Editing a nanobody against a MaoC family dehydratase

The target was a MaoC family dehydratase from Burkholderiaceae: MPILLRGIDGIRAYAGFHLGKSGWVEIGQPTIDAFAAATDDRDALSVDPDEAARGPYGTTIAQNSLILAMVPPMLHDVFLLEDVGLSRQCGIDRLRFLAPVPVNSCIRLDATLKWARAEIAGLRFTLECTIECDCTDLPALQADISYQVWPLACSGVGRVLAL

The starting nanobody, numbered sequentially along its chain, was: QVQLVESGGGLVQAGDSLRVSCAGSGFDASEYTMGWFRQAPGKEREFVASIKSSGLKYYADSVRGRFTISRDNAESMMYLQMNSLKPEDTAVYYCAAAQPTYGLRLDEEEIDYWGQGTQVTVSS

This is the structural model for those sequences.
Amino acid sequence: MPILLRGIDGIRAYAGFHLGKSGWVEIGQPTIDAFAAATDDRDALSVDPDEAARGPYGTTIAQNSLILAMVPPMLHDVFLLEDVGLSRQCGIDRLRFLAPVPVNSCIRLDATLKWARAEIAGLRFTLECTIECDCTDLPALQADISYQVWPLACSGVGRVLAL
Amino acid sequence: QVQLVESGGGLVQAGDSLRVSCAGSGFDASEYTMGWFRQAPGKEREFVASIKSSGLKYYADSVRGRFTISRDNAESMMYLQMNSLKPEDTAVYYCAAAQPTYGLRLDEEEIDYWGQGTQVTVSS
Repeated sequence: MPILLRGIDGIRAYAGFHLGKSGWVEIGQPTIDAFAAATDDRDALSVDPDEAARGPYGTTIAQNSLILAMVPPMLHDVFLLEDVGLSRQCGIDRLRFLAPVPVNSCIRLDATLKWARAEIAGLRFTLECTIECDCTDLPALQADISYQVWPLACSGVGRVLAL
Repeated sequence: QVQLVESGGGLVQAGDSLRVSCAGSGFDASEYTMGWFRQAPGKEREFVASIKSSGLKYYADSVRGRFTISRDNAESMMYLQMNSLKPEDTAVYYCAAAQPTYGLRLDEEEIDYWGQGTQVTVSS
């Protein structure tokens, strides 16, 4: 179950704490191929099984950009924001792709709320994100991902915002 | 009328494999997120695995590496292949369907349709 953070104060209360881990996502060839089709990024190590079999990993691997793109939906399984007006991703820092994700591997997101800082009209917070892969002890990805969040501007119905 | 019917449950020994199936009718399963939940005696029903309409598969930590979810949209079937079974996997397994939502995990509150369940018993 994801942690529920209510409003600006709920987010600030978790500054410096581990938020949790997502479940496991299997990255299959159809997903890799769909990402390639959508972006026209058709790197042979990702979309050509014969070429990839002769390559350094012996099989196709997920695009690094695909692994990064999986973070927002995986964060939804780590924590949820309620009673805020708007949130948006505003930066990624110290992004490293440390290990490949072979086809049919499972990945999991581990996130810590690194810090939160008040701003004139809201809050900025930074998540320390690690993508684990069941294929290796090395993380697939590490990054600091920052968000801006604004308080609920009116007495509207509270809602869960996707990051 | 939407129906989800599970089959393939039974009694097996620890370490064995078993495949349970879910037959869907009355809806376009290809448009839905499909999944499996399970309920052991005296415990709350828990998420096991899901498969999005996109083909993305999502697993609970307790079953990753042992269980595989799959679907056959042409036959309106969903499967759960359970390998290396443990006594702790003993439960009633429920097929579930939900319209797509943001995120990867199926929440029990979002389920539109449930099957009636099939018993899986793993003896030590």

All structures and binding outcomes were computed rather than measured.

The variant containing L56→W + K57→N, both in CDR2, was predicted to bind more loosely than the starting design, the initial reference. Tryptophan kept leucine's contacts with target T31 and M70 and added V25. Asparagine hydrogen-bonded to target E26 but, being neutral, lost lysine's salt bridge. Nearby hydrogen bonds to target G23 and W24 also disappeared, suggesting that the segment fitted less well.

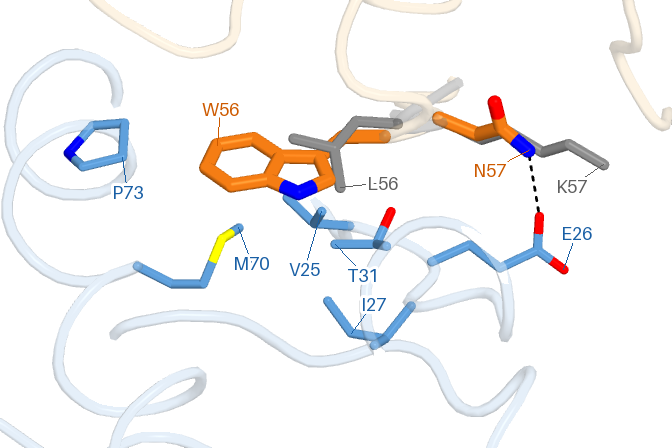
L56→W + K57→N beside target V25, E26, T31 and M70, with old side chains gray, new ones orange and target residues blue. The close-ups each come from a single predicted structure, whose polar contacts are dashed; some don't hold up in repeat predictions, and the text doesn't count them.

When L56→T + Y59→K + Y102→F + G103→K was modeled, the complex was greatly destabilized. No reliable pose emerged, so the new contacts were unknown. In the reference, binder Y59 hydrogen-bonded to target E26, and Y102 in CDR3 to the backbone of target P72. The edits removed both tyrosine hydroxyls.

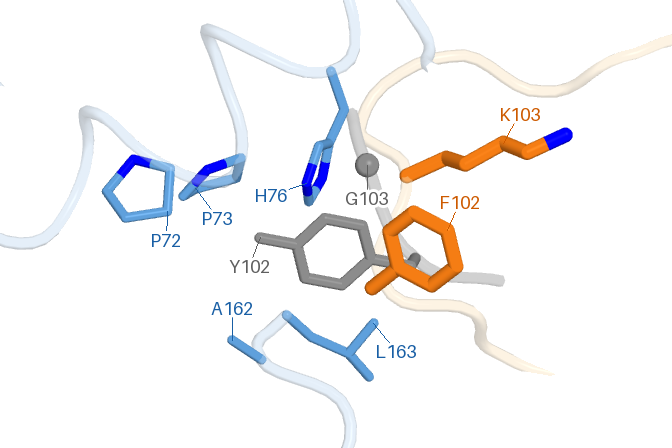
Y102→F + G103→K beside target P72, P73 and H76.

With Y59→K + G103→E, engagement was expected to be severely impaired, and again the binder could not be placed with confidence. Binder G103 had grazed target P73 and H76, where glutamate may have been too bulky, although losing the Y59 ring was also a plausible cause.

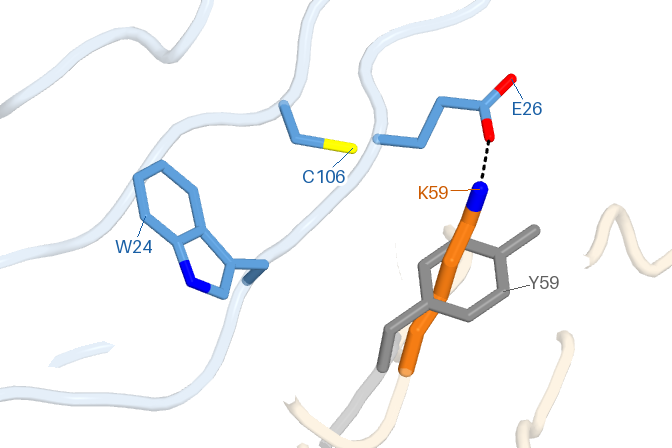
Y59→K beside target W24, E26 and C106.

Predicted affinity after Y58→L + G103→S + L104→I + R105→Y was reduced. Binder Y58 had lain against target G23, W24, V25 and D77, whereas leucine reached only V25. Binder L104 had covered the hydrophobic patch of target V25, M70, P73 and M74, whereas isoleucine retained only P73. Serine met target H76 and the new tyrosine met G23, M74 and D77, apparently too little to offset the thinner packing and lost salt bridges to target D77 and E26.

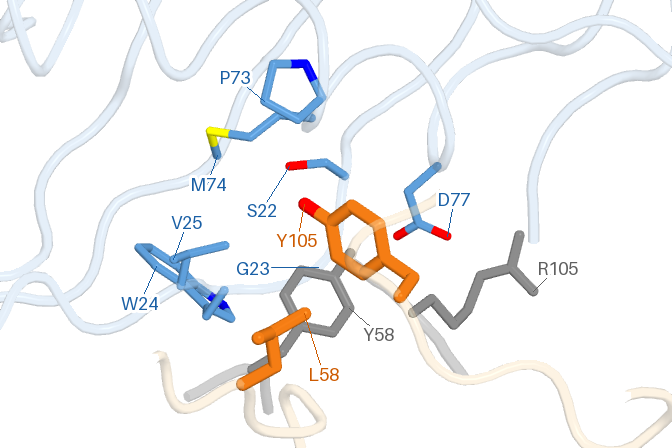
Y58→L + R105→Y beside target G23, V25, M74 and D77.

The binding prediction for L56→V + Y102→F + L104→M + R105→H was a large loss. Mostly neutral histidine would poorly replace arginine's salt bridge to target D77, but without a dependable pose the cause remained open.

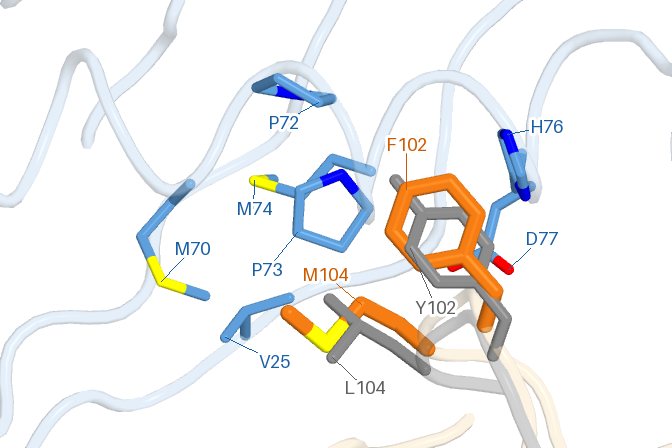
Y102→F + L104→M beside target M70, P73, M74 and H76.

Relative to the reference, Y59→Q + R105→Y made a far poorer predicted binder. The edits replaced side chains that had bonded to the target's acidic E26 and D77. The modeled placement was too uncertain to show what their replacements did.

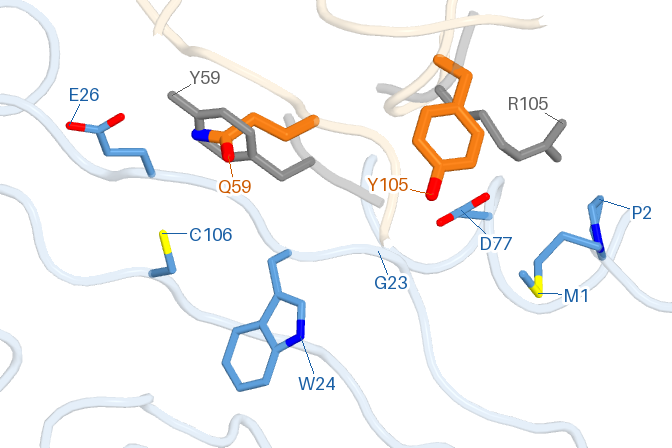
Y59→Q + R105→Y beside target W24, E26 and D77.

The sequence containing L104→F was predicted to bind much more tightly and became the reference. Phenylalanine touched the same target residues as leucine: V25, M70, P73 and M74. Its larger, flat ring probably filled this hydrophobic patch more completely, showing how fit can improve without new partners.

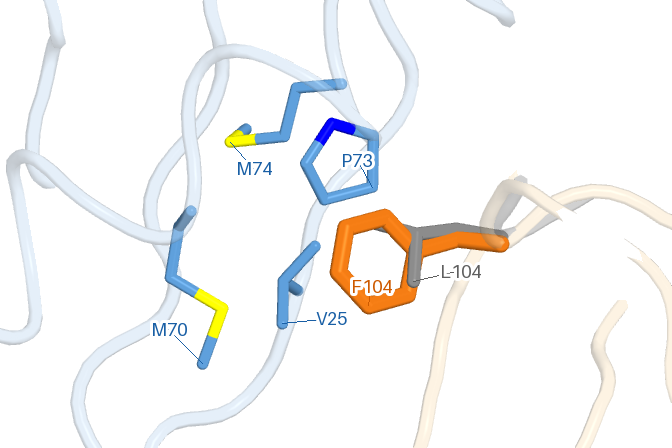
L104→F beside target V25, M70, P73 and M74.

When Y102→P was modeled, the stability of the complex was essentially unaffected, and the reference stayed. Proline kept contact with target H76 but gave up tyrosine's packing against P72 and P73 and its hydrogen bond to P72. Target D77 lost its hydrogen bond to binder Y58 while gaining bonds to the backbone of binder F104 and R105, so the changes may have canceled out.

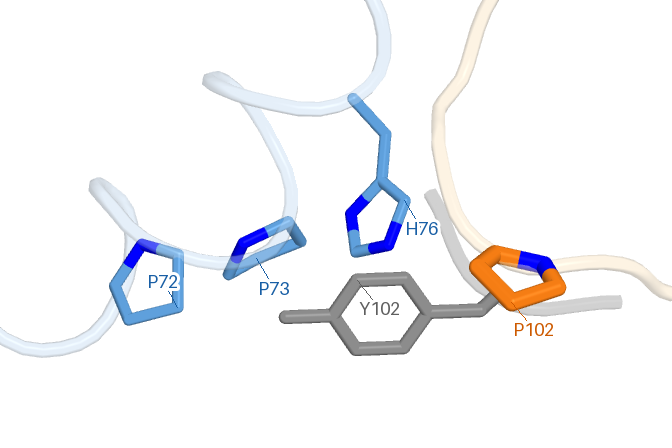
Y102→P beside target P72, P73 and H76.

Once the binder took on Y58→W, its predicted engagement was severely impaired. Tryptophan kept tyrosine's packing partners and added target S22, but lost the hydrogen bonds to target G23 and D77. The larger ring probably fitted this partly polar surface poorly, despite touching more of it.

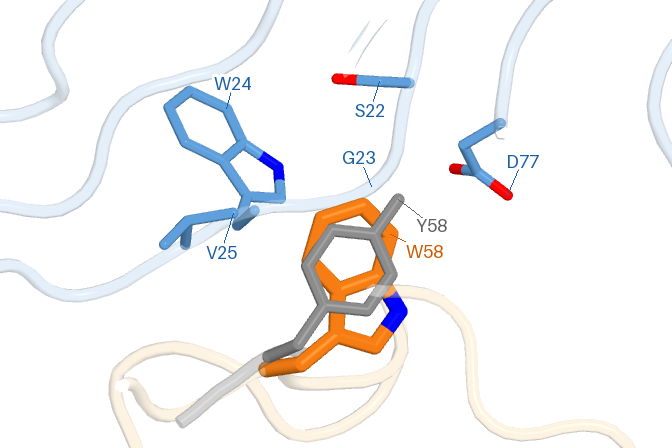
Y58→W beside target S22, G23, W24, V25 and D77.

Computed affinity after L56→I + Y102→P improved, and both edits joined F104 in the reference. Isoleucine only brushed target V25, E26 and T31, where leucine had rested against V25. Proline again met target H76 and the backbone bonds to target D77 reappeared, while binder R105 lost its salt bridge. Because Y102→P alone had been neutral, L56→I appeared to make the difference, perhaps together with proline, though the contacts did not explain why.

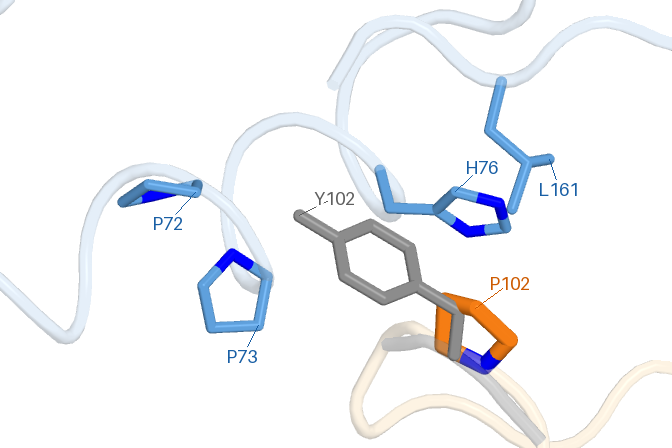
Y102→P beside target P72, P73 and H76.

The prediction for I56→L + P102→W + F104→S + R105→L was a large loss of binding. Binder L56 reached target T31 and M70, tryptophan covered target P72, P73 and H76, and binder L105 kept the backbone bond to target D77. Serine hydrogen-bonded to target G23 and D77 but abandoned phenylalanine's hydrophobic contacts, probably a poor exchange, since polar groups must shed water to pair up.

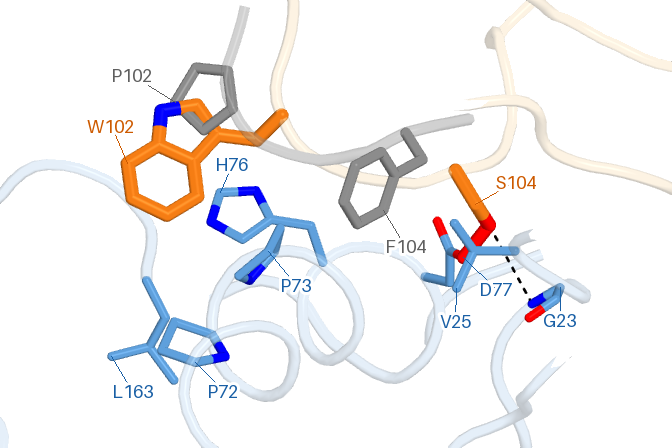
P102→W + F104→S beside target G23, P73, H76 and D77.

Compared with the reference, Y58→R + R105→L gave a much poorer binder in the prediction. Arginine merely skimmed target G23, W24 and V25, where tyrosine had packed, although leucine gained contact with target P2 and D77. Binder Y59 and framework D61 lost their hydrogen bonds to target W24, and D61 its salt bridge to target R108, suggesting that the disturbance spread along the chain.

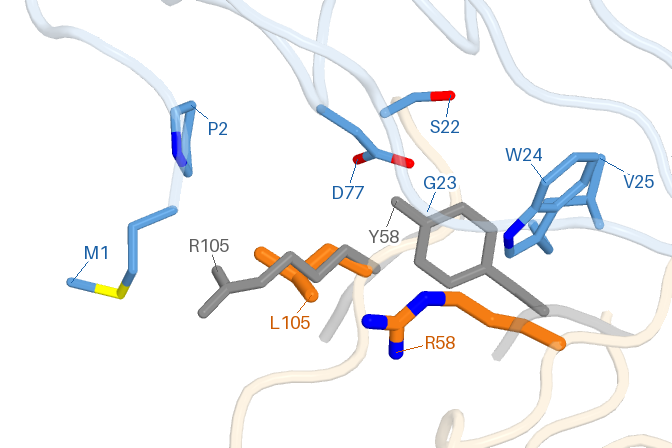
Y58→R + R105→L beside target P2, G23, W24, V25 and D77.

The variant containing P102→W + F104→S + R105→L + D107→S was predicted to bind far more loosely. Binder S104 again traded hydrophobic packing for hydrogen bonds, and Y58 lost its hold on target G23 and W24. Tryptophan against target H76 and A162, and leucine against G23 and D77, evidently did not compensate. Binder position 107 made no lasting contact before or after.

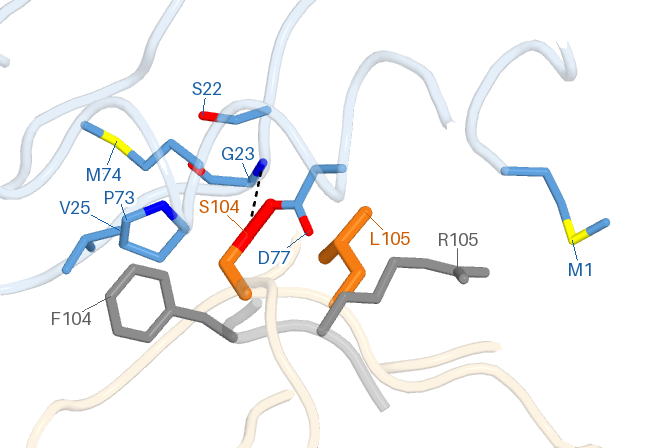
F104→S + R105→L beside target G23, V25, M74 and D77.

Modeling I56→L + Y58→T + G103→S + F104→P greatly destabilized the complex. Leucine met target V25 and M70, and serine remained as peripheral as glycine. Threonine, however, retained only target G23, and proline only V25 and M74. Proline lacks a backbone NH, and the backbone bonds to target D77 vanished. Binder R105 regained its salt bridge there, but binder D107 brought a like charge close. Lost packing and repulsion may both have contributed.

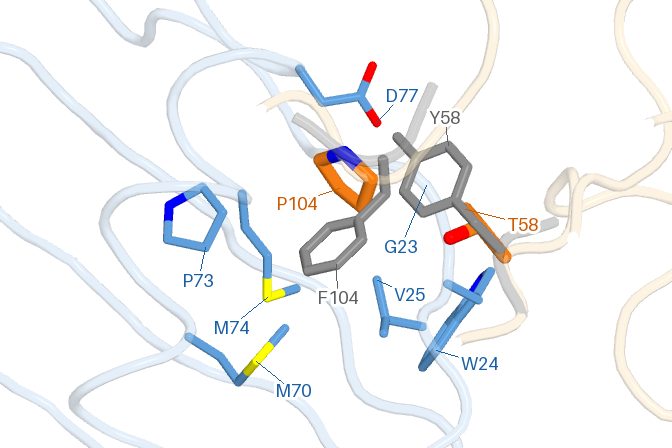
Y58→T + F104→P beside target G23, V25, M74 and D77.

With K57→E + Y59→R + G103→E + F104→I, engagement was expected to be greatly impaired. No trustworthy pose resulted. Judging from the reference, binder E57 could have repelled target E26, and the aromatic rings at binder positions 59 and 104 were gone.

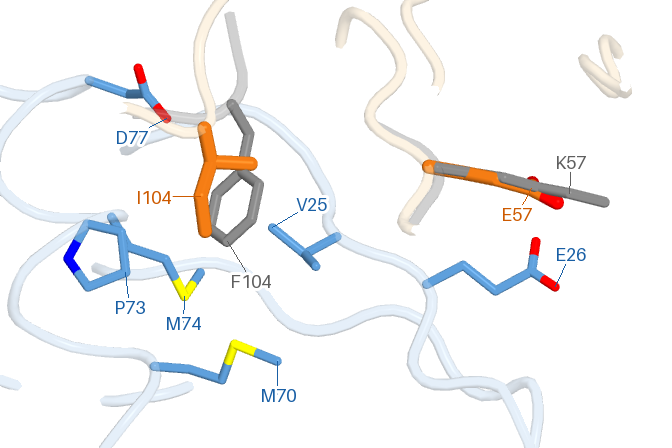
K57→E + F104→I laid onto the reference pose, beside target V25, E26, M70 and M74.

Predicted affinity after S54→D + K57→R + Y58→M + R105→G improved, making this variant the reference. Arginine kept the backbone pairing with target E26 and formed a salt bridge that lysine had by then lost. Flexible methionine preserved tyrosine's packing against target G23, W24, V25 and D77 without its hydrogen bond to G23. Glycine gave up contact with target M1 but kept the backbone bond to D77, and binder position 54 had no persistent contact either way. The salt bridge plausibly helped, but no edit was tested alone.

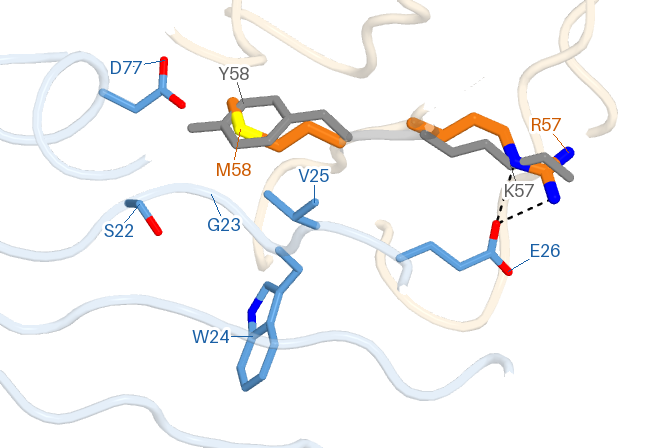
K57→R + Y58→M beside target G23, W24, V25, E26 and D77.

That variant was the best overall, with a confidently modeled interface and far better predicted binding than the start. It carried S54→D + L56→I + K57→R + Y58→M + Y102→P + L104→F + R105→G: QVQLVESGGGLVQAGDSLRVSCAGSGFDASEYTMGWFRQAPGKEREFVASIKSDGIRMYADSVRGRFTISRDNAESMMYLQMNSLKPEDTAVYYCAAAQPTPGFGLDEEEIDYWGQGTQVTVSS

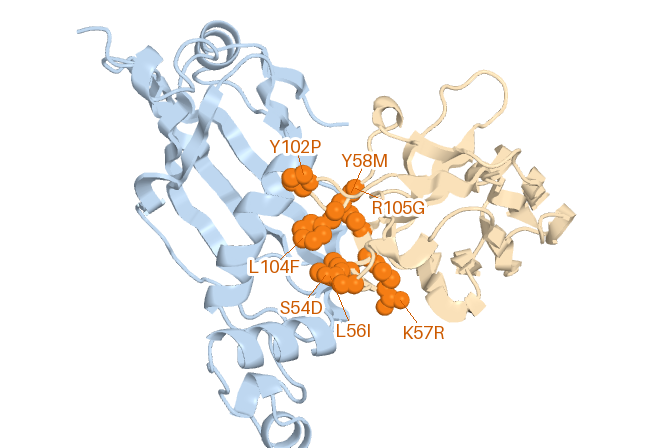
The final complex, with the target pale blue, the binder pale orange and side chains that differ from the start as orange spheres.

The predictions most clearly favored phenylalanine at binder position 104, against target V25, M70, P73 and M74. Along CDR2, they favored isoleucine at 56, a positive side chain at 57 facing target E26, and methionine or tyrosine at 58 lying across target G23 to V25. Binder Y59 paired with the backbone of target W24, while framework D61 and R64 formed salt bridges with target R108 and D134. In CDR3, proline suited 102, and glycine sufficed at 105 once the backbone engaged target D77.

The predictions disfavored tryptophan at binder position 58. With less certainty, because the edits came in groups, they also argued against arginine or shorter side chains there, replacing Y59 or G103, removing the positive charge at 57, and putting a small or polar residue at 104.